# Nanobody variants against a helix-hairpin-helix protein

The nanobody covers a mostly helical surface, with adjoining loops, on a helix-hairpin-helix domain-containing protein from Rhodospirillales. The surface mixes charged and polar side chains with glycine, proline and alanine. All structures and outcomes here are computed from models of the interface, not measured.

Target sequence: MAEQPRDQIQGSSIRHQVGNKPVNLNKAGREELMSVRGIGPGRADEIIAHRNQHGPFGSVSDLQQLNLVDPGEMAELRDRLTV

Starting nanobody: QVQLVESGGGLVQSGDSLRLSCTASGRLSDISTAGWYRQAPGKRRELVADITSRGETDYADSVKGRFTISRDNTKDTVYLQMNSLKPEDTAVYYCNAFKSSVLQKYWGKGTQVTVSS

Predicted complex (target, then binder):
Amino acid sequence: MAEQPRDQIQGSSIRHQVGNKPVNLNKAGREELMSVRGIGPGRADEIIAHRNQHGPFGSVSDLQQLNLVDPGEMAELRDRLTV
Amino acid sequence: QVQLVESGGGLVQSGDSLRLSCTASGRLSDISTAGWYRQAPGKRRELVADITSRGETDYADSVKGRFTISRDNTKDTVYLQMNSLKPEDTAVYYCNAFKSSVLQKYWGKGTQVTVSS
């Protein structure tokens, strides 16, 4: 689900018009995770460690349930992430 | 289990500096991410700064340029140097550590920092 079909690329810049496509917690590498505001190097490493050892996240809300982010931070992150 | 003990908090005036220390009961080198959070009365807990085992840092926008996080694995200690303190920095500061080998976060009991005008 992380790959965008080619025919969805609009004539205008995809990088500016719609809110950014959500970053996939299960597929994104460290640098892509860090592109999300609120995810620095430490949190990116924690996310990757968790998915490597326990398997993929079932939902974005798992980040809060696993104490990888605090509830207030979850509100800012939810629209920027997907599974 | 990892125990984290914070020290260095106190009452200071606006513009002063403080250095917080957080000493781990186990080896800090086994900790992948260590950091500081803070919580002011009536506010949500927020990340202040963290540092990876590779030394990469992240800071809250409100403290960038004033606070510096560091870690010394030989002393099993994480530091937060807080300069140019403001009343809005008043909070309980908590040390936090993540041990990736067991996917566990550990928290200290917190140390109070109070900045008066």

Numbering is sequential along each chain and follows no antibody scheme. In the starting design, which is the first running best, CDR1 and CDR2 lie over target Pro41 and Gly42, CDR3 follows the target helix from Glu46 to His54, and the framework adds mostly polar contacts.

## Variant 1

Asp58→Glu + Phe98→Leu + Ser101→Leu is predicted to bind far more weakly than the starting design. Binder Phe98 in CDR3 rests against target Glu46, whereas binder Asp58 in CDR2 and Ser101 in CDR3 only graze the surface. The variant cannot be placed reliably on the target, so its contacts are unknown, but losing the aromatic ring is a plausible cause.

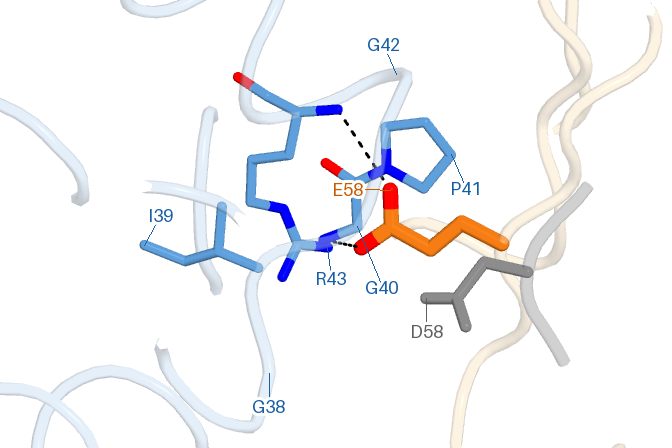
Asp58→Glu beside target Gly38 to Arg43, with the old side chain gray, the new one orange and target residues blue. Throughout, dashed lines are the polar contacts of just the one model drawn; the description keeps to bonds found in a majority of the models.

## Variant 2

With Thr57→His + Phe98→Tyr + Ser101→Arg, computed binding goes down sharply. Binder Thr57 in CDR2 and Ser101 skim target Pro41 and Gln53, respectively, and both become bulkier. Tyrosine keeps the ring at position 98 but adds a hydroxyl that needs room. No dependable complex emerges to separate these effects.

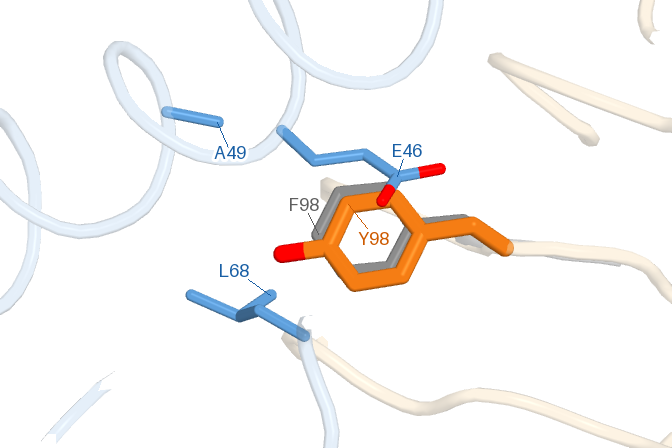
Phe98→Tyr with target Glu46, Ala49 and Leu68.

## Variant 3

Thr33→Leu + Asp58→Asn + Phe98→Leu comes out far behind in the prediction. Binder Thr33 in CDR1 lies against target Gly42, where the longer leucine may not fit. The variant also gives up a peripheral charge and the ring over target Glu46, and its placement is too uncertain to show which change matters.

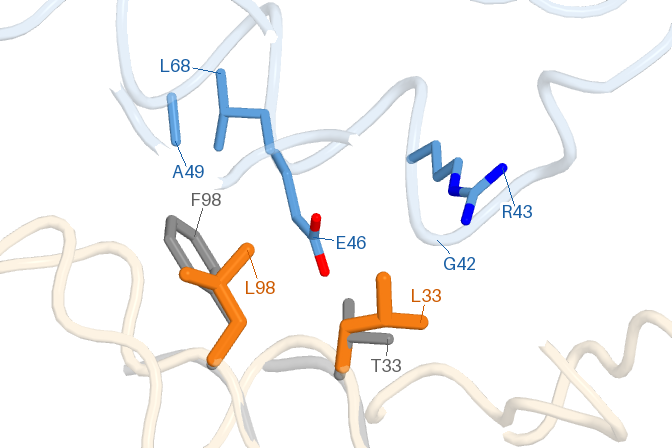
Phe98→Leu + Thr33→Leu laid onto the earlier pose, near target Gly42, Arg43 and Glu46.

## Variant 4

Predicted affinity decreases steeply for Thr33→Ser + Ser100→Trp. Serine removes a methyl group next to target Gly42. Binder Ser100 in CDR3 makes a backbone hydrogen bond with target Gln53, and a large indole could disturb that close approach, although there is no trustworthy new structure to confirm it.

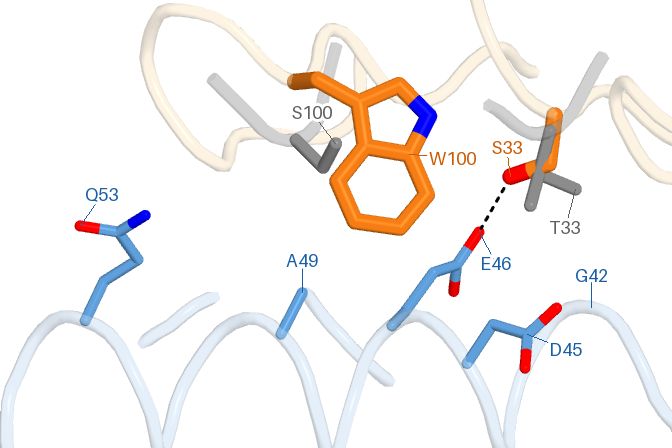
Ser100→Trp + Thr33→Ser with target Gly42, Glu46 and Gln53.

## Variant 5

Glu56→Asn + Phe98→Lys is predicted to be strongly deleterious. Binder Glu56 in CDR2 forms a salt bridge with target Arg30, which neutral asparagine cannot preserve. Lysine could in principle pair with target Glu46, but it replaces a flat ring with a flexible chain, and no convincing binding mode appears.

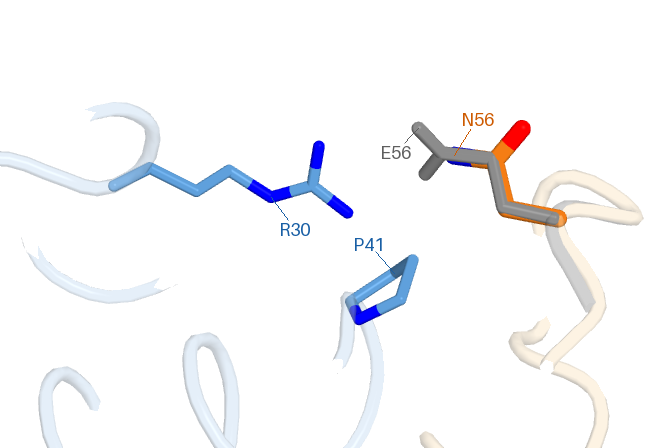
Glu56→Asn overlaid on the earlier pose, beside target Arg30 and Pro41.

## Variant 6

Thr33→Ser + Phe98→Ser + Ser100→Asn falls far behind the running best in the prediction. The two serines offer less surface to target Gly42 and Glu46, while asparagine enlarges the residue next to target Gln53. Lost packing is a reasonable guess, as the new interface remains undefined.

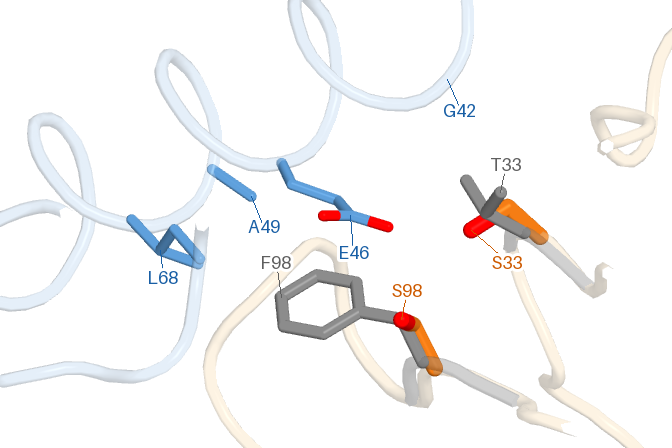
Phe98→Ser + Thr33→Ser on the earlier pose, with target Gly42, Glu46, Ala49 and Leu68.

## Variant 7

Predicted affinity increases with Thr33→Val + Lys105→Arg. Valine has threonine's shape with a methyl in place of the hydroxyl, and it touches target Glu46 as well as Gly42. In CDR3, arginine keeps the salt bridge to target Glu46 and trades lysine's packing against target Asn67 and Leu68 for a hydrogen bond to the Asn67 backbone. Either mutation could account for the gain, and both carry forward in the new running best.

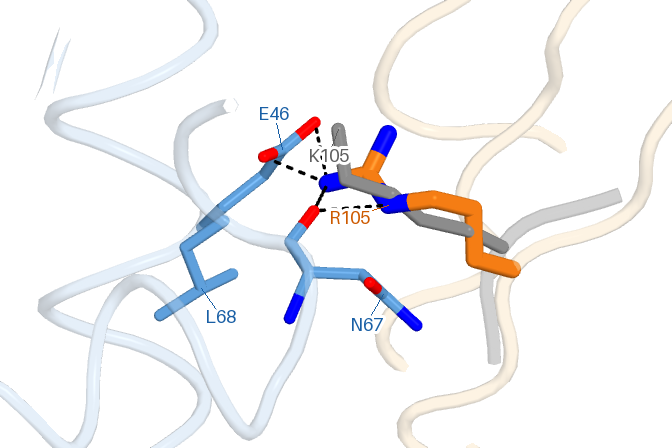
Lys105→Arg with target Glu46, Asn67 and Leu68.

## Variant 8

Glu56→Leu + Asp58→Tyr is predicted to bind more weakly than the new running best. Leucine stays against target Pro41 but loses the salt bridge to target Arg30. Tyrosine extends the contact at position 58 from target Gly40 to Gly38 as well. The lost charge pair may outweigh both this packing and the removal of an acid near target Asp45.

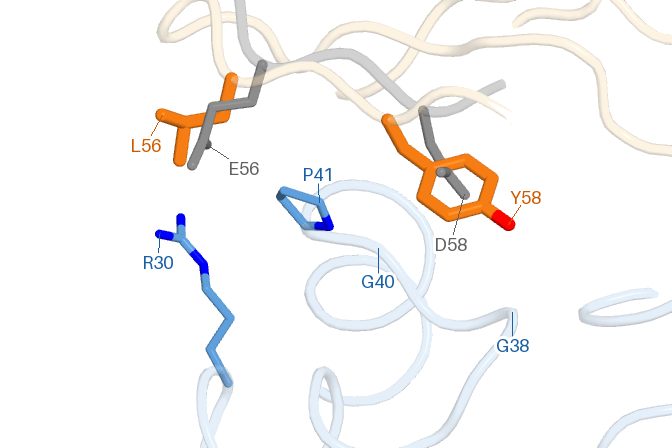
Asp58→Tyr + Glu56→Leu with target Arg30, Gly38, Gly40 and Pro41.

## Variant 9

For Ser100→Ala + Arg105→Ala, computed binding drops a long way. Alanine at 105 can neither pair with target Glu46 nor reach toward target Asn67, whereas the backbone hydrogen bond at position 100 need not depend on serine. The arginine is therefore the likelier loss, though the model gives no reliable arrangement to inspect.

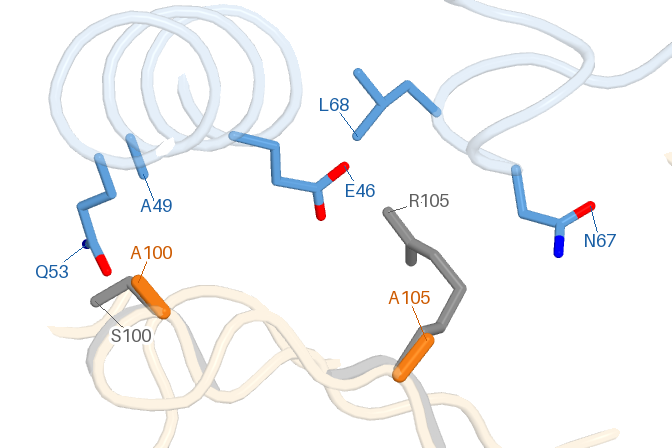
Arg105→Ala + Ser100→Ala laid onto the earlier pose, near target Glu46, Gln53 and Asn67.

## Variant 10

Thr52→Ile + Leu103→Phe + Arg105→Ala is predicted to bind much more weakly. The positive charge facing target Glu46 is again removed. Larger side chains also replace binder Thr52 in CDR2, on target Pro41, and binder Leu103 in CDR3, nestled among target Ala49, His50, Gln53 and His54. Crowding may add to the loss, but the variant's position is unresolved.

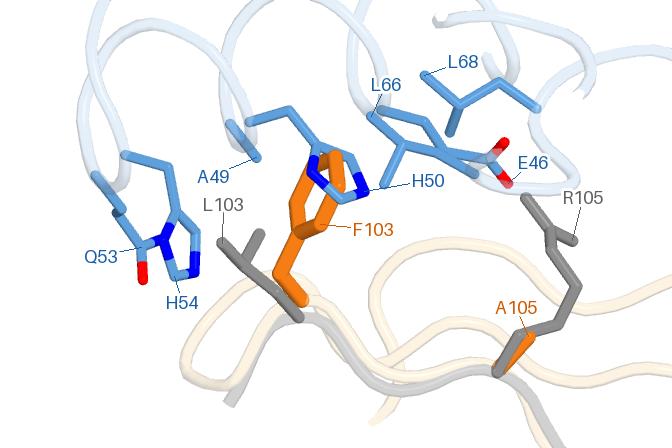
Leu103→Phe + Arg105→Ala on the earlier pose, with target Glu46, Ala49, His50, Gln53 and His54.

## Variant 11

Val33→Ser + Arg54→Ser comes out behind in the prediction. Binder Ser33 hydrogen-bonds to target Glu46 in place of valine's packing. In the running best, CDR2 Arg54 pairs with target Asp45 while lying near the like-charged target Arg30; serine makes no lasting contact.

Elsewhere, binder Tyr37 gains a hydrogen bond to target Glu73, binder Glu56 is no longer close to target Asp45, and binder Arg105 comes near the positive target Arg43. The new hydrogen bonds apparently do not repay the lost packing and salt bridge.

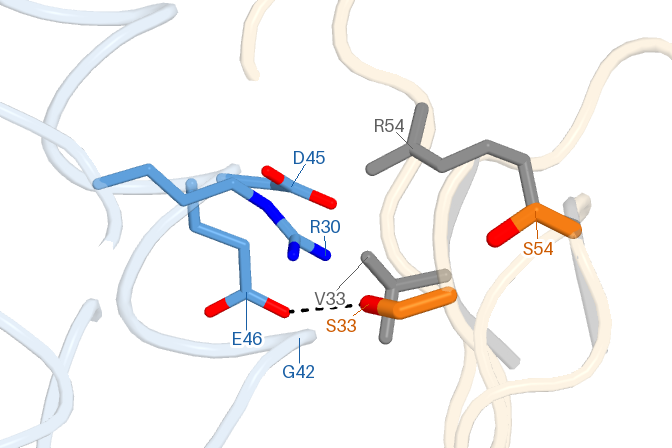
Val33→Ser + Arg54→Ser with target Arg30, Gly42, Asp45 and Glu46.

## Variant 12

Thr52→Leu + Phe98→Tyr brings a large decrease in predicted affinity. Binder Phe98 lies against both Glu46 and His50 of the target in the running best. An added hydroxyl may fit poorly there, or leucine may crowd target Pro41. Without a credible model of the complex, both explanations remain open.

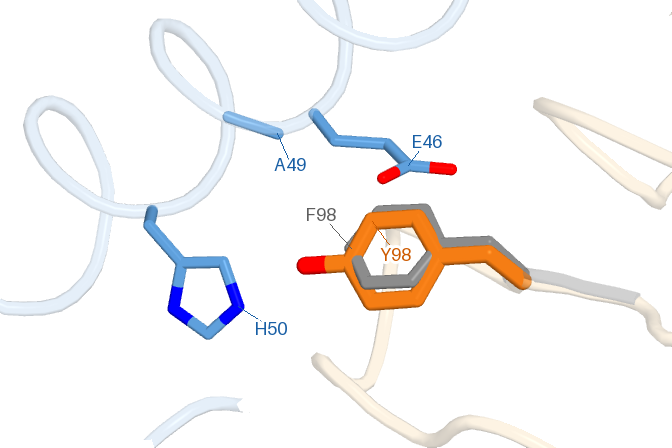
Phe98→Tyr overlaid on the earlier pose, beside target Glu46, Ala49 and His50.

## Variant 13

With Arg54→Gln + Thr57→Tyr + Phe98→Ile, computed binding falls steeply. Glutamine removes the charge paired with target Asp45, tyrosine adds bulk near target Pro41, and branched isoleucine probably cannot mimic a flat ring against the target helix. The new contacts cannot be assigned.

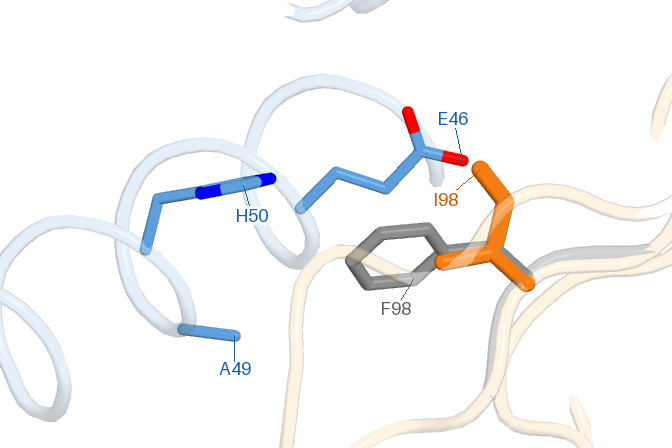
Phe98→Ile on the earlier pose, with target Glu46, Ala49 and His50.

## Variant 14

Thr52→Lys + Ser100→Thr + Leu103→Gln is predicted to be highly deleterious. It puts a charge by target Pro41, a branched residue by target Gln53 and a polar amide where leucine covers the target helix. The packing sites at binder positions 52 and 103 may tolerate such polar groups poorly, though the prediction settles on no clear complex.

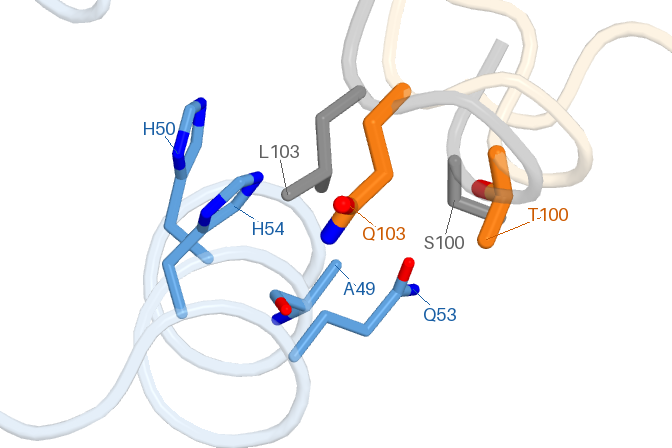
Leu103→Gln + Ser100→Thr laid onto the earlier pose, near target Ala49, His50, Gln53 and His54.

## Variant 15

The prediction puts Glu56→Trp + Phe98→Asp + Leu103→Glu far behind. Tryptophan cannot form the salt bridge to target Arg30, and two hydrophobic CDR3 residues become acids facing the helix that carries target Glu46. Repulsion and lost packing are both plausible, but no reliable structure shows them.

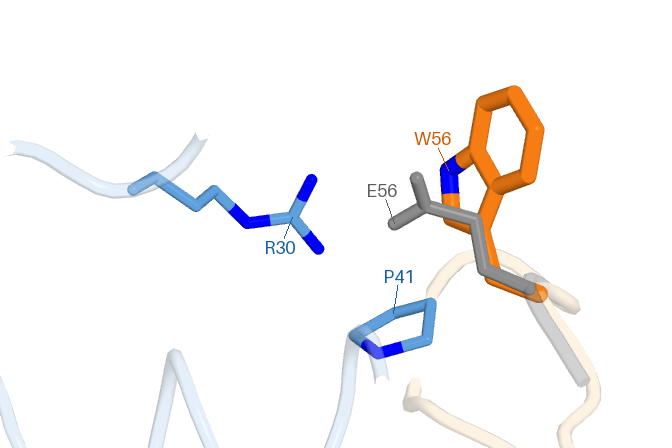
Glu56→Trp on the earlier pose, beside target Arg30 and Pro41.

## Variant 16

Predicted affinity decreases greatly with Arg54→His + Phe98→Leu. Histidine, shorter and mostly neutral, is a poor stand-in for arginine opposite target Asp45. Leucine remains hydrophobic but lacks the aromatic face that meets target Glu46 and His50. Either could matter, and the binding geometry is again uncertain.

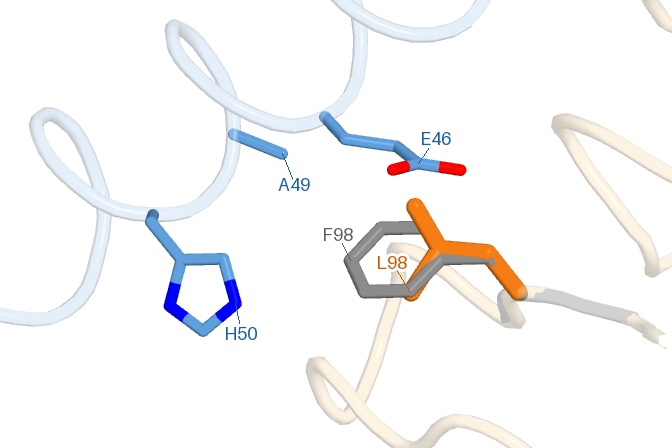
Phe98→Leu overlaid on the earlier pose, with target Glu46, Ala49 and His50.

## Variant 17

Asp58→Tyr + Ser100→Ala + Val102→Thr is predicted to bind more tightly. Tyrosine covers target Gly38 and Gly40, where aspartate meets only Gly40; glycines leave the backbone exposed for a flat ring to lie on. Binder Ala100 retains the backbone hydrogen bond with target Gln53, and CDR3 position 102 has no persistent contact before or after.

The contacts suggest that tyrosine drives the gain, which would point to Glu56→Leu as the liability in variant 8, but neither is tested alone. All three mutations join the running best.

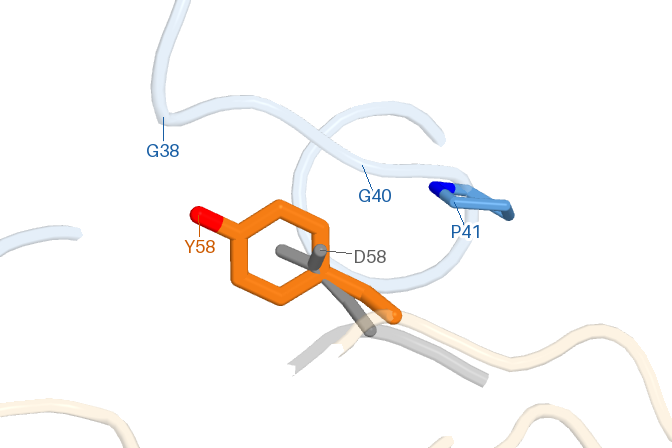
Asp58→Tyr with target Gly38, Gly40 and Pro41.

## Variant 18

Asp50→Tyr + Glu56→Tyr + Phe98→Arg sends computed binding far down. Binder Asp50 in CDR2 only brushes target Gly42 and Arg43, yet there may be no room for a ring. The variant also sacrifices the acid facing target Arg30 and the phenyl group on target Glu46, and it finds no well-defined place on the target.

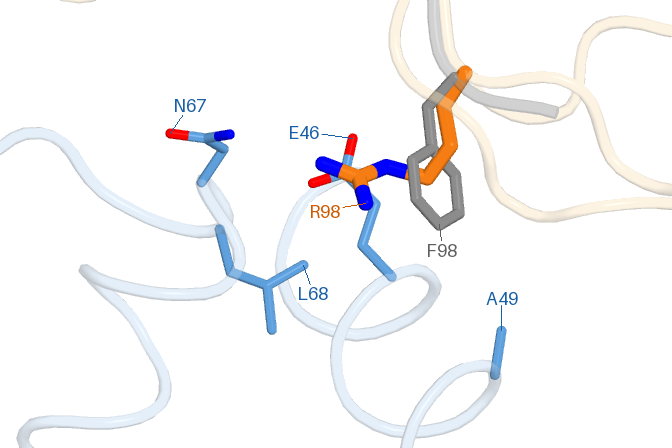
Phe98→Arg on the earlier pose, near target Glu46, Ala49, Asn67 and Leu68.

## Variant 19

Arg54→Glu + Glu56→Leu is predicted to be about neutral. Binder Leu56 keeps touching target Pro41 but loses the salt bridge to target Arg30. Binder Arg54 has no stable contact in this running best, and glutamate there takes over both the bridge and the unfavorable proximity to target Asp45. Set beside variant 8, this suggests that target Arg30 needs an acidic partner, which either position can supply. The running best stays unchanged.

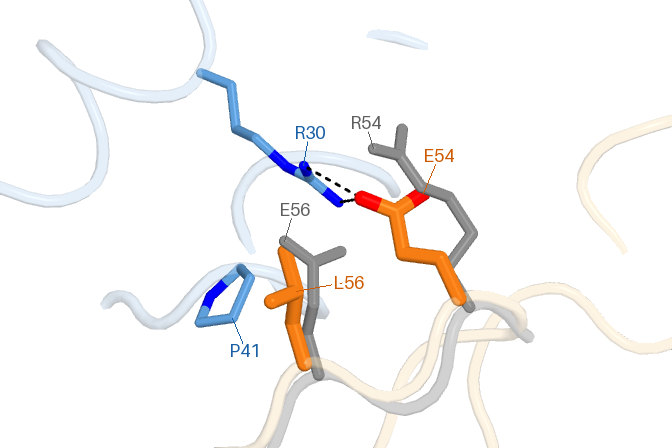
Glu56→Leu + Arg54→Glu with target Arg30 and Pro41.

## The final design

The overall best is variant 17, which differs from the start by Thr33→Val + Asp58→Tyr + Ser100→Ala + Val102→Thr + Lys105→Arg. It comes out far ahead of the starting design in the prediction, and its interface is modelled with moderate confidence.

Final sequence: QVQLVESGGGLVQSGDSLRLSCTASGRLSDISVAGWYRQAPGKRRELVADITSRGETYYADSVKGRFTISRDNTKDTVYLQMNSLKPEDTAVYYCNAFKASTLQRYWGKGTQVTVSS

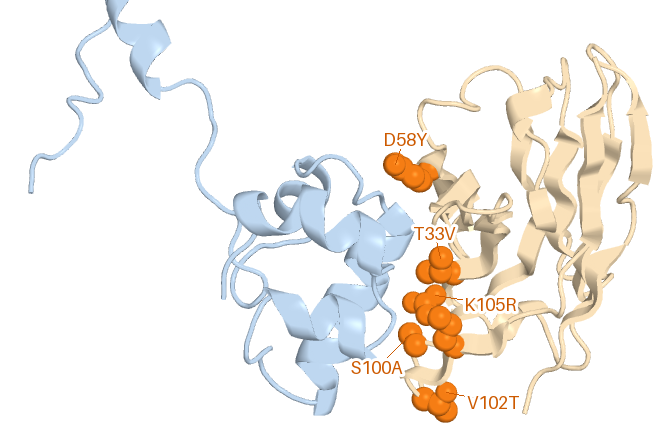
The whole final complex, with the target pale blue, the binder pale orange and side chains that differ from the start as orange spheres.

## What this target wants from a binder

Along the target helix, the predictions favor hydrophobic packing beside a positive charge. Binder Phe98 rests on target Glu46, binder Arg105 forms a salt bridge with that same glutamate, and binder Leu103 sits among target Ala49, His50, Gln53 and His54. A small alanine or serine at binder position 100 supports the backbone hydrogen bond with target Gln53.

Over the glycine-rich stretch, they favor a compact valine at binder position 33 against target Gly42 and Glu46, threonine at 52 against target Pro41, and tyrosine at 58 across target Gly38 and Gly40. An acid at binder position 56, or alternatively 54, pairs with target Arg30. In the framework, Arg45 pairs with target Asp70 and Leu47 leans on target Arg43.

The predictions argue against replacing binder Phe98, Leu103 or Thr52, shrinking position 33 to serine, removing the charge at 105, or leaving target Arg30 unpaired. These are inferences from combined mutations. The most consistent concerns Phe98: every variant that replaces it, even with tyrosine, is predicted to bind far more weakly.